# Side-chain replacements in a minibinder against RsfS

The target was the bacterial ribosomal silencing factor RsfS.

Target sequence: MDIRTKQRAVVEALEDVKGRDIVVFNVAAQTAYFERVVIASGDSNRQVNALATHVHQKLKAMGANVVGIEGRRNGEWVLVDLGDIVVHVMHPAVRSHYNLEELWGGKEVKLKKETKARPAAKARRAAPKKKPARGKTVRSRSRK

Starting binder: SAEGLTEEEKQYLRDALKYANIAIDVMGGFRERFKEKMEKEGYEEEEVENKVSFIDRIIKIFENKAEAIKELLS

Predicted starting complex, target first:
């Protein structure tokens, strides 16, 4: 699963459970091992855990590997490790005490904001490029 | 020290200390899983330490904050 598809799914999962103040940072220059940090807020320990659980379940259902989850015990800060994306779900009190945005030092990735400003008349985008299943074609060539 | 702090200021600092300790715990667990994954993938020890050093610097920031808060509360 490519990083942009995975990032979109993470943001959607957070939105599904009403996550707030969702931001994404490109941190590939800082670490080279994971490429994105996603930060979002939940207004209660229950919502923070629900957000983290929903991200885990949605990404797993799409075939992404979930490496681990940290901090579920009290639900004030939960980290979901998706390999190339690391998701921080935080209570606003924790988030305001510690400015994680500054710690990561990466470039904020501009999201299509949840403004509901959708002039549906716009041609949204061309058909996405599709990569065909290559293995079968390669094997056919090899036999000749 | 705690001399001259209001009860509200003390509570703010206790909350901040709690959150710094949570951060250290969460980032520490992430660090260990990250390290284990890299070792399983065959990365050399030096390269593993280079890659976790970024995470260690973040942990250090929270450790320093926790220490400073403890001094204010003591």

All structures and binding outcomes here were predicted by computation, not measured.

## The contacts around target Tyr98 and Leu79

The first trial changed binder alanine 20 to arginine and phenylalanine 62 to isoleucine. Both old residues touched target Tyr98, and Phe62 also met Trp77 and Leu103. All told, the variant was predicted to bind more weakly, so the starting design remained the incumbent, the best so far. The variant could not be placed reliably on the target. Crowding by arginine or loss of the aromatic ring could have been responsible.

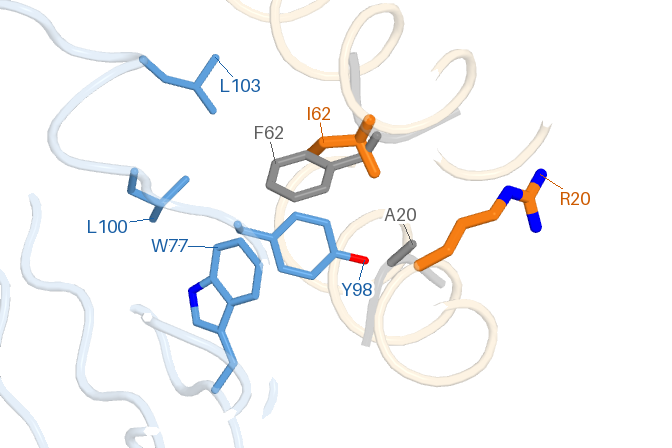
Binder alanine 20 to arginine and phenylalanine 62 to isoleucine, with old side chains gray, new ones orange, and target Trp77, Tyr98 and Leu103 blue. In every panel, a dashed line is a polar contact in that particular model; the text goes by what most predictions agree on, which may be fewer bonds.

Next came binder phenylalanine 30 to isoleucine, where the ring lay against target Phe34, Leu79, Asp81 and Val86. Think of this replacement as a predicted downgrade to binding. No dependable binding arrangement emerged, perhaps because a short, branched side chain could not reach across this mostly hydrophobic patch.

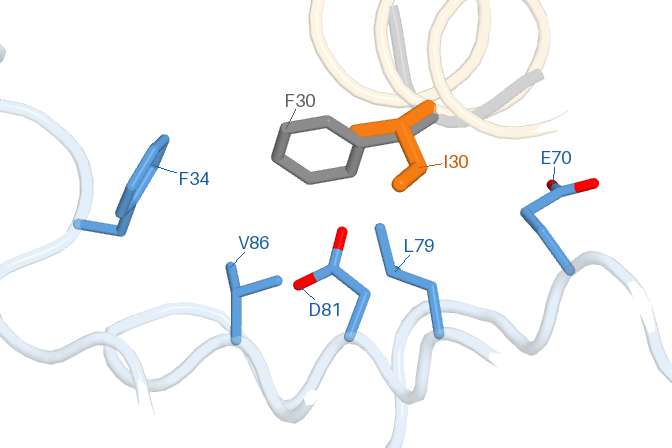
Binder phenylalanine 30 to isoleucine, overlaid on the earlier pose, with target Phe34, Leu79, Asp81 and Val86.

Binder glycine 29 to arginine altered a first-helix residue that only grazed target Glu70. The computed verdict was affinity-reducing. The binder's position became uncertain, so contacts could not explain why a positive charge near a glutamate fared poorly.

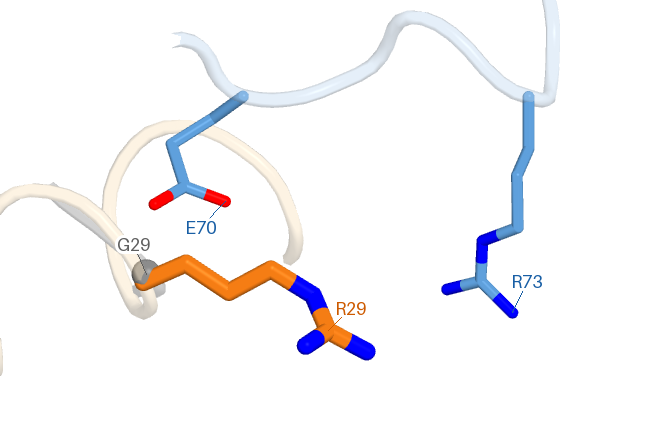
Binder glycine 29 to arginine, with target Glu70 and Arg73.

Another trial paired binder phenylalanine 30 to methionine with phenylalanine 34 to histidine. Phe30 covered the target's Leu79 patch, while binder Phe34 touched target Tyr33. Overall, the variant was predicted to bind far more strongly, and it became the incumbent.

Met30 kept the old contacts and added target Trp104. His34 lay against target Phe34, Val67, Asp81 and Gly83, and hydrogen-bonded to Asp81. Binder Ile22 and Met27 also gained contact with target Trp77. A flexible hydrophobe and a polar ring may have seated the helix better, though neither replacement was tested alone.

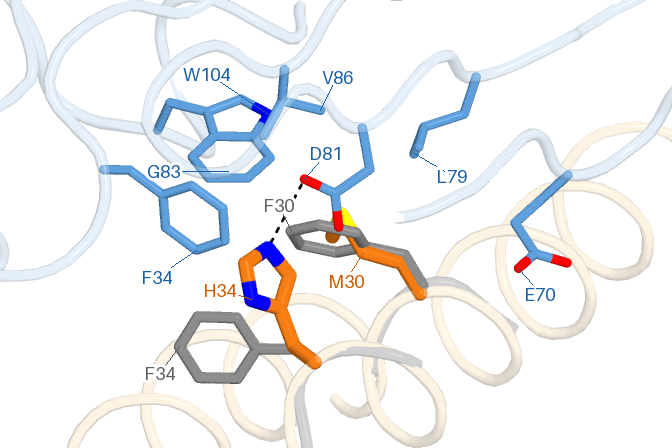
Binder phenylalanine 30 to methionine and phenylalanine 34 to histidine, with the old binder overlaid on the new pose beside target Phe34, Leu79, Asp81 and Trp104.

## Around target Trp77 and Asp81

Binder alanine 23 to serine was tried with tyrosine 43 to arginine. Ala23 rested on target Trp77, whereas Tyr43 sat in a loop without a lasting target contact. The pair amounted to a large downgrade in modelled binding. The complex had no trustworthy geometry. A hydroxyl may have been unwelcome against the tryptophan, but the loop replacement could also have contributed.

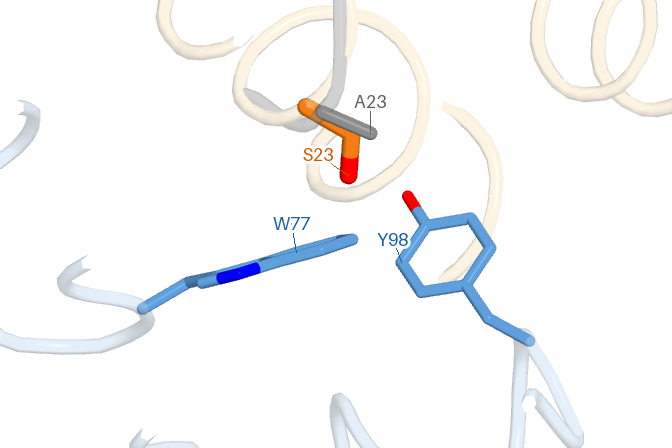
Binder alanine 23 to serine, with target Trp77 and Tyr98.

Binder histidine 34 to methionine replaced the ring that hydrogen-bonded to target Asp81 and touched Phe34, Val67 and Gly83. The prediction came back as strongly affinity-reducing. Met34 touched only target Tyr33, as the original phenylalanine had. Both nonpolar residues thus missed Asp81, suggesting that histidine's hydrogen bond helped anchor this end of the helix.

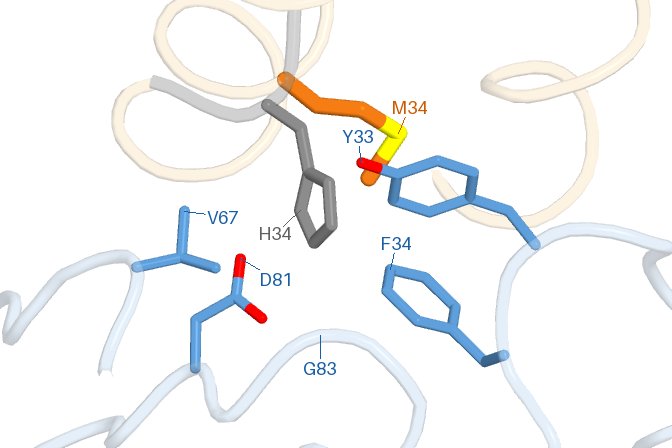
Binder histidine 34 to methionine, with target Tyr33, Phe34, Val67 and Asp81.

The next trial changed binder methionine 27 to phenylalanine, at a first-helix position touching target Trp77. All told, this variant was expected to bind more strongly, and Phe27 was carried forward. The ring kept Trp77 and also reached target Leu79, His88 and Trp104. Its broad, rigid face probably filled this aromatic-rich site better than methionine's slender chain.

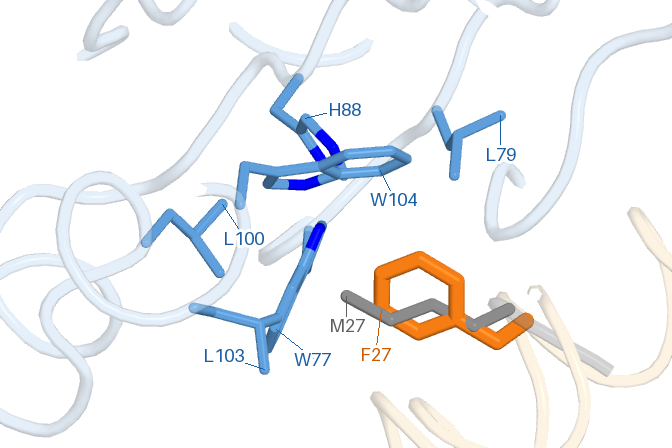
Binder methionine 27 to phenylalanine, with target Trp77, Leu79, His88 and Trp104.

## The target's His97 helix and Asn74 loop

Binder tyrosine 12 to glycine removed a first-helix ring that leaned on target His97. Think of this one as a major downgrade to predicted binding. Gly12 scarcely reached His97, and binder Met30 lost its contact with target Asp81. Lost ring packing was a likely cause, perhaps compounded by glycine's tendency to loosen helices.

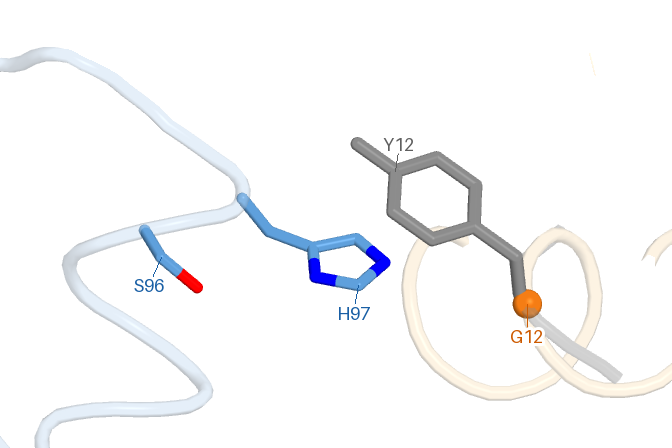
Binder tyrosine 12 to glycine, with target Ser96 and His97.

Two turns along, binder tyrosine 19 to proline changed a residue spanning target Ala93, Val94, His97 and Tyr98. The computed effect was sharply affinity-reducing. Pro19 lost Ala93 but kept the other partners. Since proline lacks the amide hydrogen a helix needs, backbone strain may have mattered alongside the smaller surface.

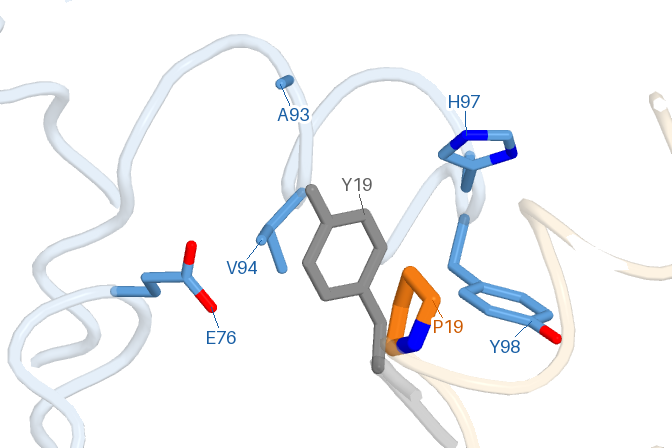
Binder tyrosine 19 to proline, with target Ala93, Val94, His97 and Tyr98.

Binder isoleucine 22 to arginine came together with phenylalanine 54 to threonine. Ile22 touched target Asn74 and Trp77, while Phe54, on the second helix, met target Thr31, Tyr33, Phe34 and Trp104. Taken together, the replacements were predicted to make binding much weaker. No reliable placement was found. Each exchanged a hydrophobic contact residue for a polar one, so either could have caused the loss.

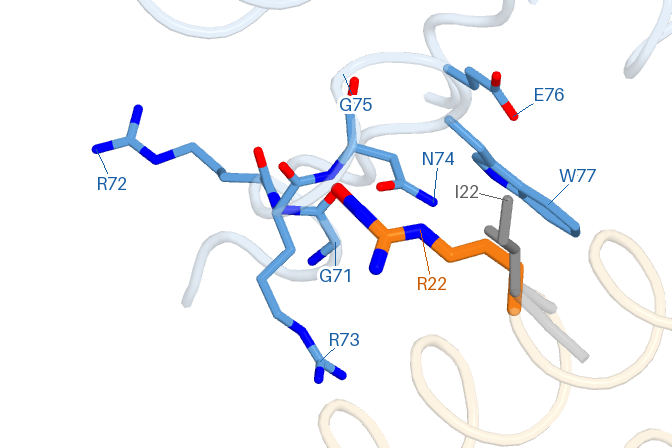
Binder isoleucine 22 to arginine, with target Asn74, Glu76 and Trp77.

Binder tyrosine 12 to serine revisited the ring on target His97. This counted as a downgrade to modelled binding. Ser12 made a backbone hydrogen bond with His97, and binder Ile55 picked up target Phe34, but these apparently did not repay the missing ring. Serine and glycine both pointed to a need for side-chain packing here.

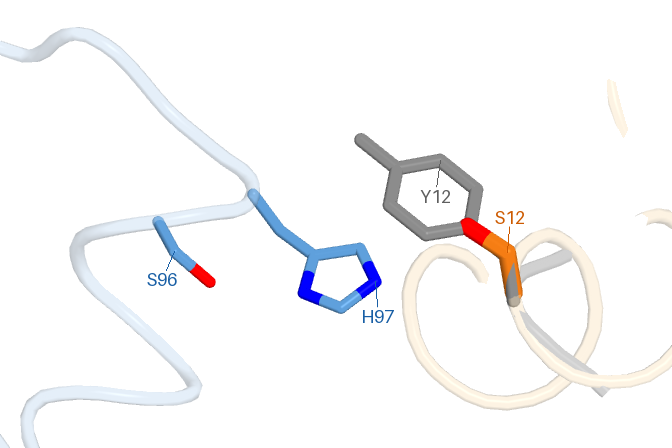
Binder tyrosine 12 to serine, with target Ser96 and His97.

Binder aspartate 15 to isoleucine changed a residue that just brushed target His97. It was classed as affinity-reducing in the prediction. Ile15 found no consistent partner, although binder Tyr19 gained a hydrogen bond to target Glu76. The contacts did not explain the decline.

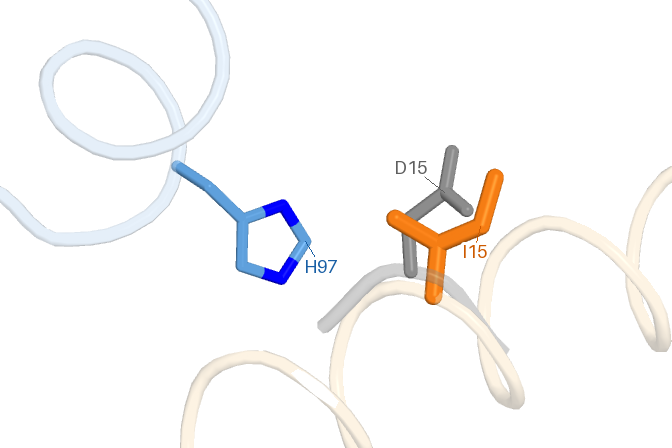
Binder aspartate 15 to isoleucine, with target His97.

## Target Tyr33 and the interface rim

On the second helix, binder lysine 51 to phenylalanine replaced a side chain that lay along target Tyr33 and Phe34 and hydrogen-bonded to the Tyr33 backbone. On balance, the variant was predicted to bind more strongly and became the incumbent.

Phe51 kept both aromatic partners without the hydrogen bond. Binder His34 regained contact with target Phe34, while binder Asn50 and Ile61 lost their packing against target Tyr33 and Leu103, respectively. Ring-against-ring contact plausibly outweighed those losses, and it avoided partly burying a charge.

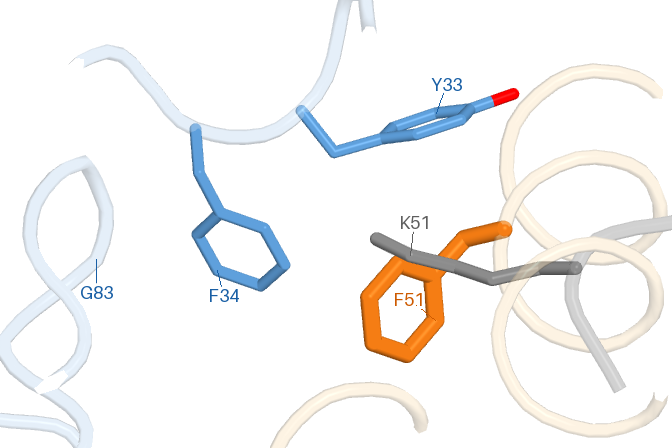
Binder lysine 51 to phenylalanine, with target Tyr33, Phe34 and Gly83.

Binder lysine 18 to leucine replaced the salt-bridge partner of target Glu76. Think of it as roughly neutral for predicted binding, which left Lys18 in the incumbent. Leu18 hardly met Glu76, and binder Ile61 recovered its contact with target Leu103. The bridge may have been worth little, as is common when water competes for the charges.

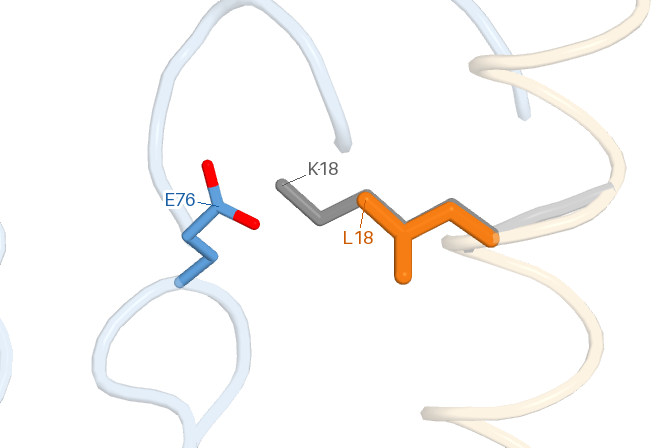
Binder lysine 18 to leucine, with target Glu76.

One trial combined binder tyrosine 43 to glutamine with asparagine 50 to glutamine. Tyr43 had no persistent partner, and Asn50 now only skimmed target Tyr33. The computed verdict was about affinity-neutral, and neither replacement was kept. The glutamines were just as detached, which probably explained the small effect.

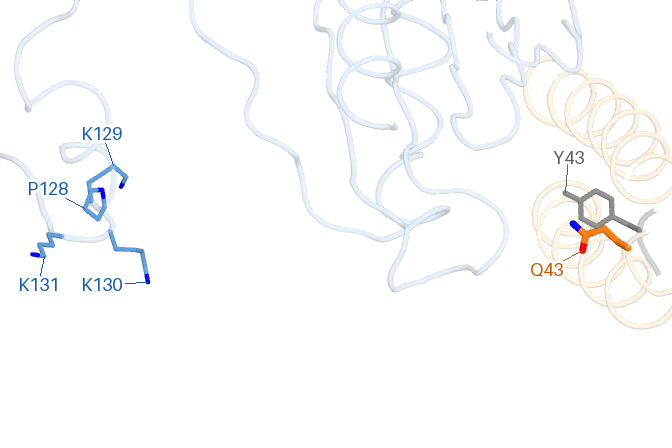
Binder tyrosine 43 to glutamine, with target Pro128 through Lys131.

Binder tyrosine 43 to phenylalanine removed just the hydroxyl from that unengaged loop residue. All told, the variant was expected to bind much as before, so the incumbent stood. Phe43 also made no lasting contact, consistent with a position outside the interface.

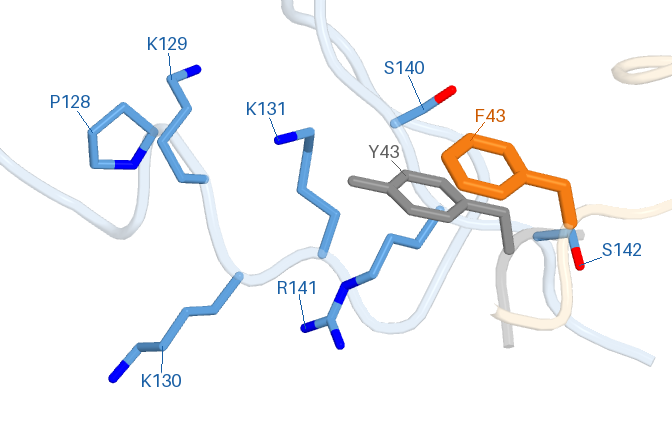
Binder tyrosine 43 to phenylalanine, with target Pro128 through Lys131 and Ser140 through Ser142.

## The target strands at Glu70 and Leu79

Binder valine 26 to tyrosine enlarged a first-helix residue resting on target Glu70 and Leu79. This was a large downgrade to predicted binding. Tyr26 kept both partners, added target Gly71 and Trp77, and hydrogen-bonded to the Trp77 backbone. However, binder Tyr19, Ile22 and Phe27 lost target Ala93, Asn74 and Trp77, respectively. The bulky ring seemingly made its own contacts by displacing its neighbours.

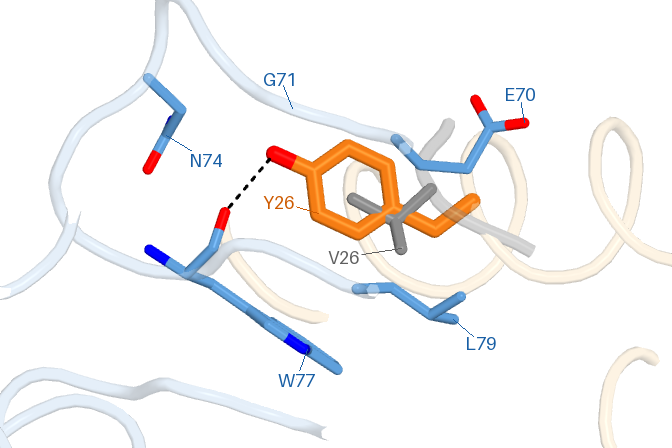
Binder valine 26 to tyrosine, with target Glu70, Gly71, Trp77 and Leu79.

## The whole interface

The best design carried Phe27, Met30, His34 and Phe51. It was predicted to bind far more strongly than the start, and its interface was modelled with confidence.

Best binder: SAEGLTEEEKQYLRDALKYANIAIDVFGGMRERHKEKMEKEGYEEEEVENFVSFIDRIIKIFENKAEAIKELLS

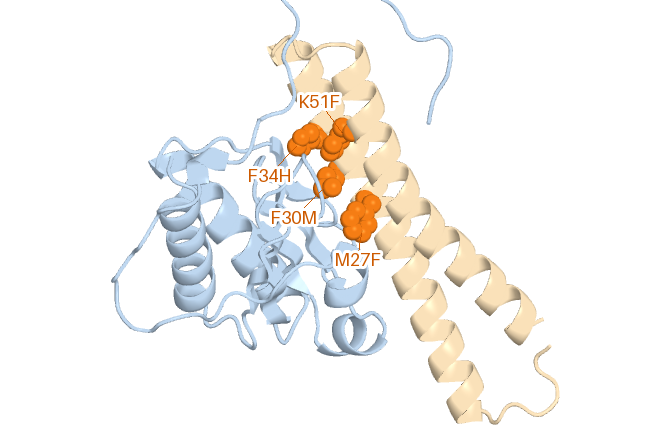
The whole complex, with the target pale blue, the binder pale orange and side chains that differ from the start as orange spheres.

The predictions favored a hydrophobic centre, with binder Phe27 and Met30 covering the target surface around Trp77, Leu79 and Val86, and binder His34 alongside to hydrogen-bond with target Asp81. They favored aromatic rings on both flanks: binder Tyr12 and Tyr19 against the target's His97 helix, and binder Phe51 against target Tyr33 and Phe34. Binder Ile22, Ala23, Phe54 and Phe62 also carried contacts, although they were changed only in paired trials.

By the same predictions, the binder replacements to avoid were tiny side chains at 12, isoleucine at 15 or 30, proline at 19, arginine at 29 and a nonpolar residue at 34. Position 26 favored compact valine over tyrosine, even though the larger residue touched more of the target. The Lys18 salt bridge appeared dispensable, and loop position 43 tolerated glutamine or phenylalanine.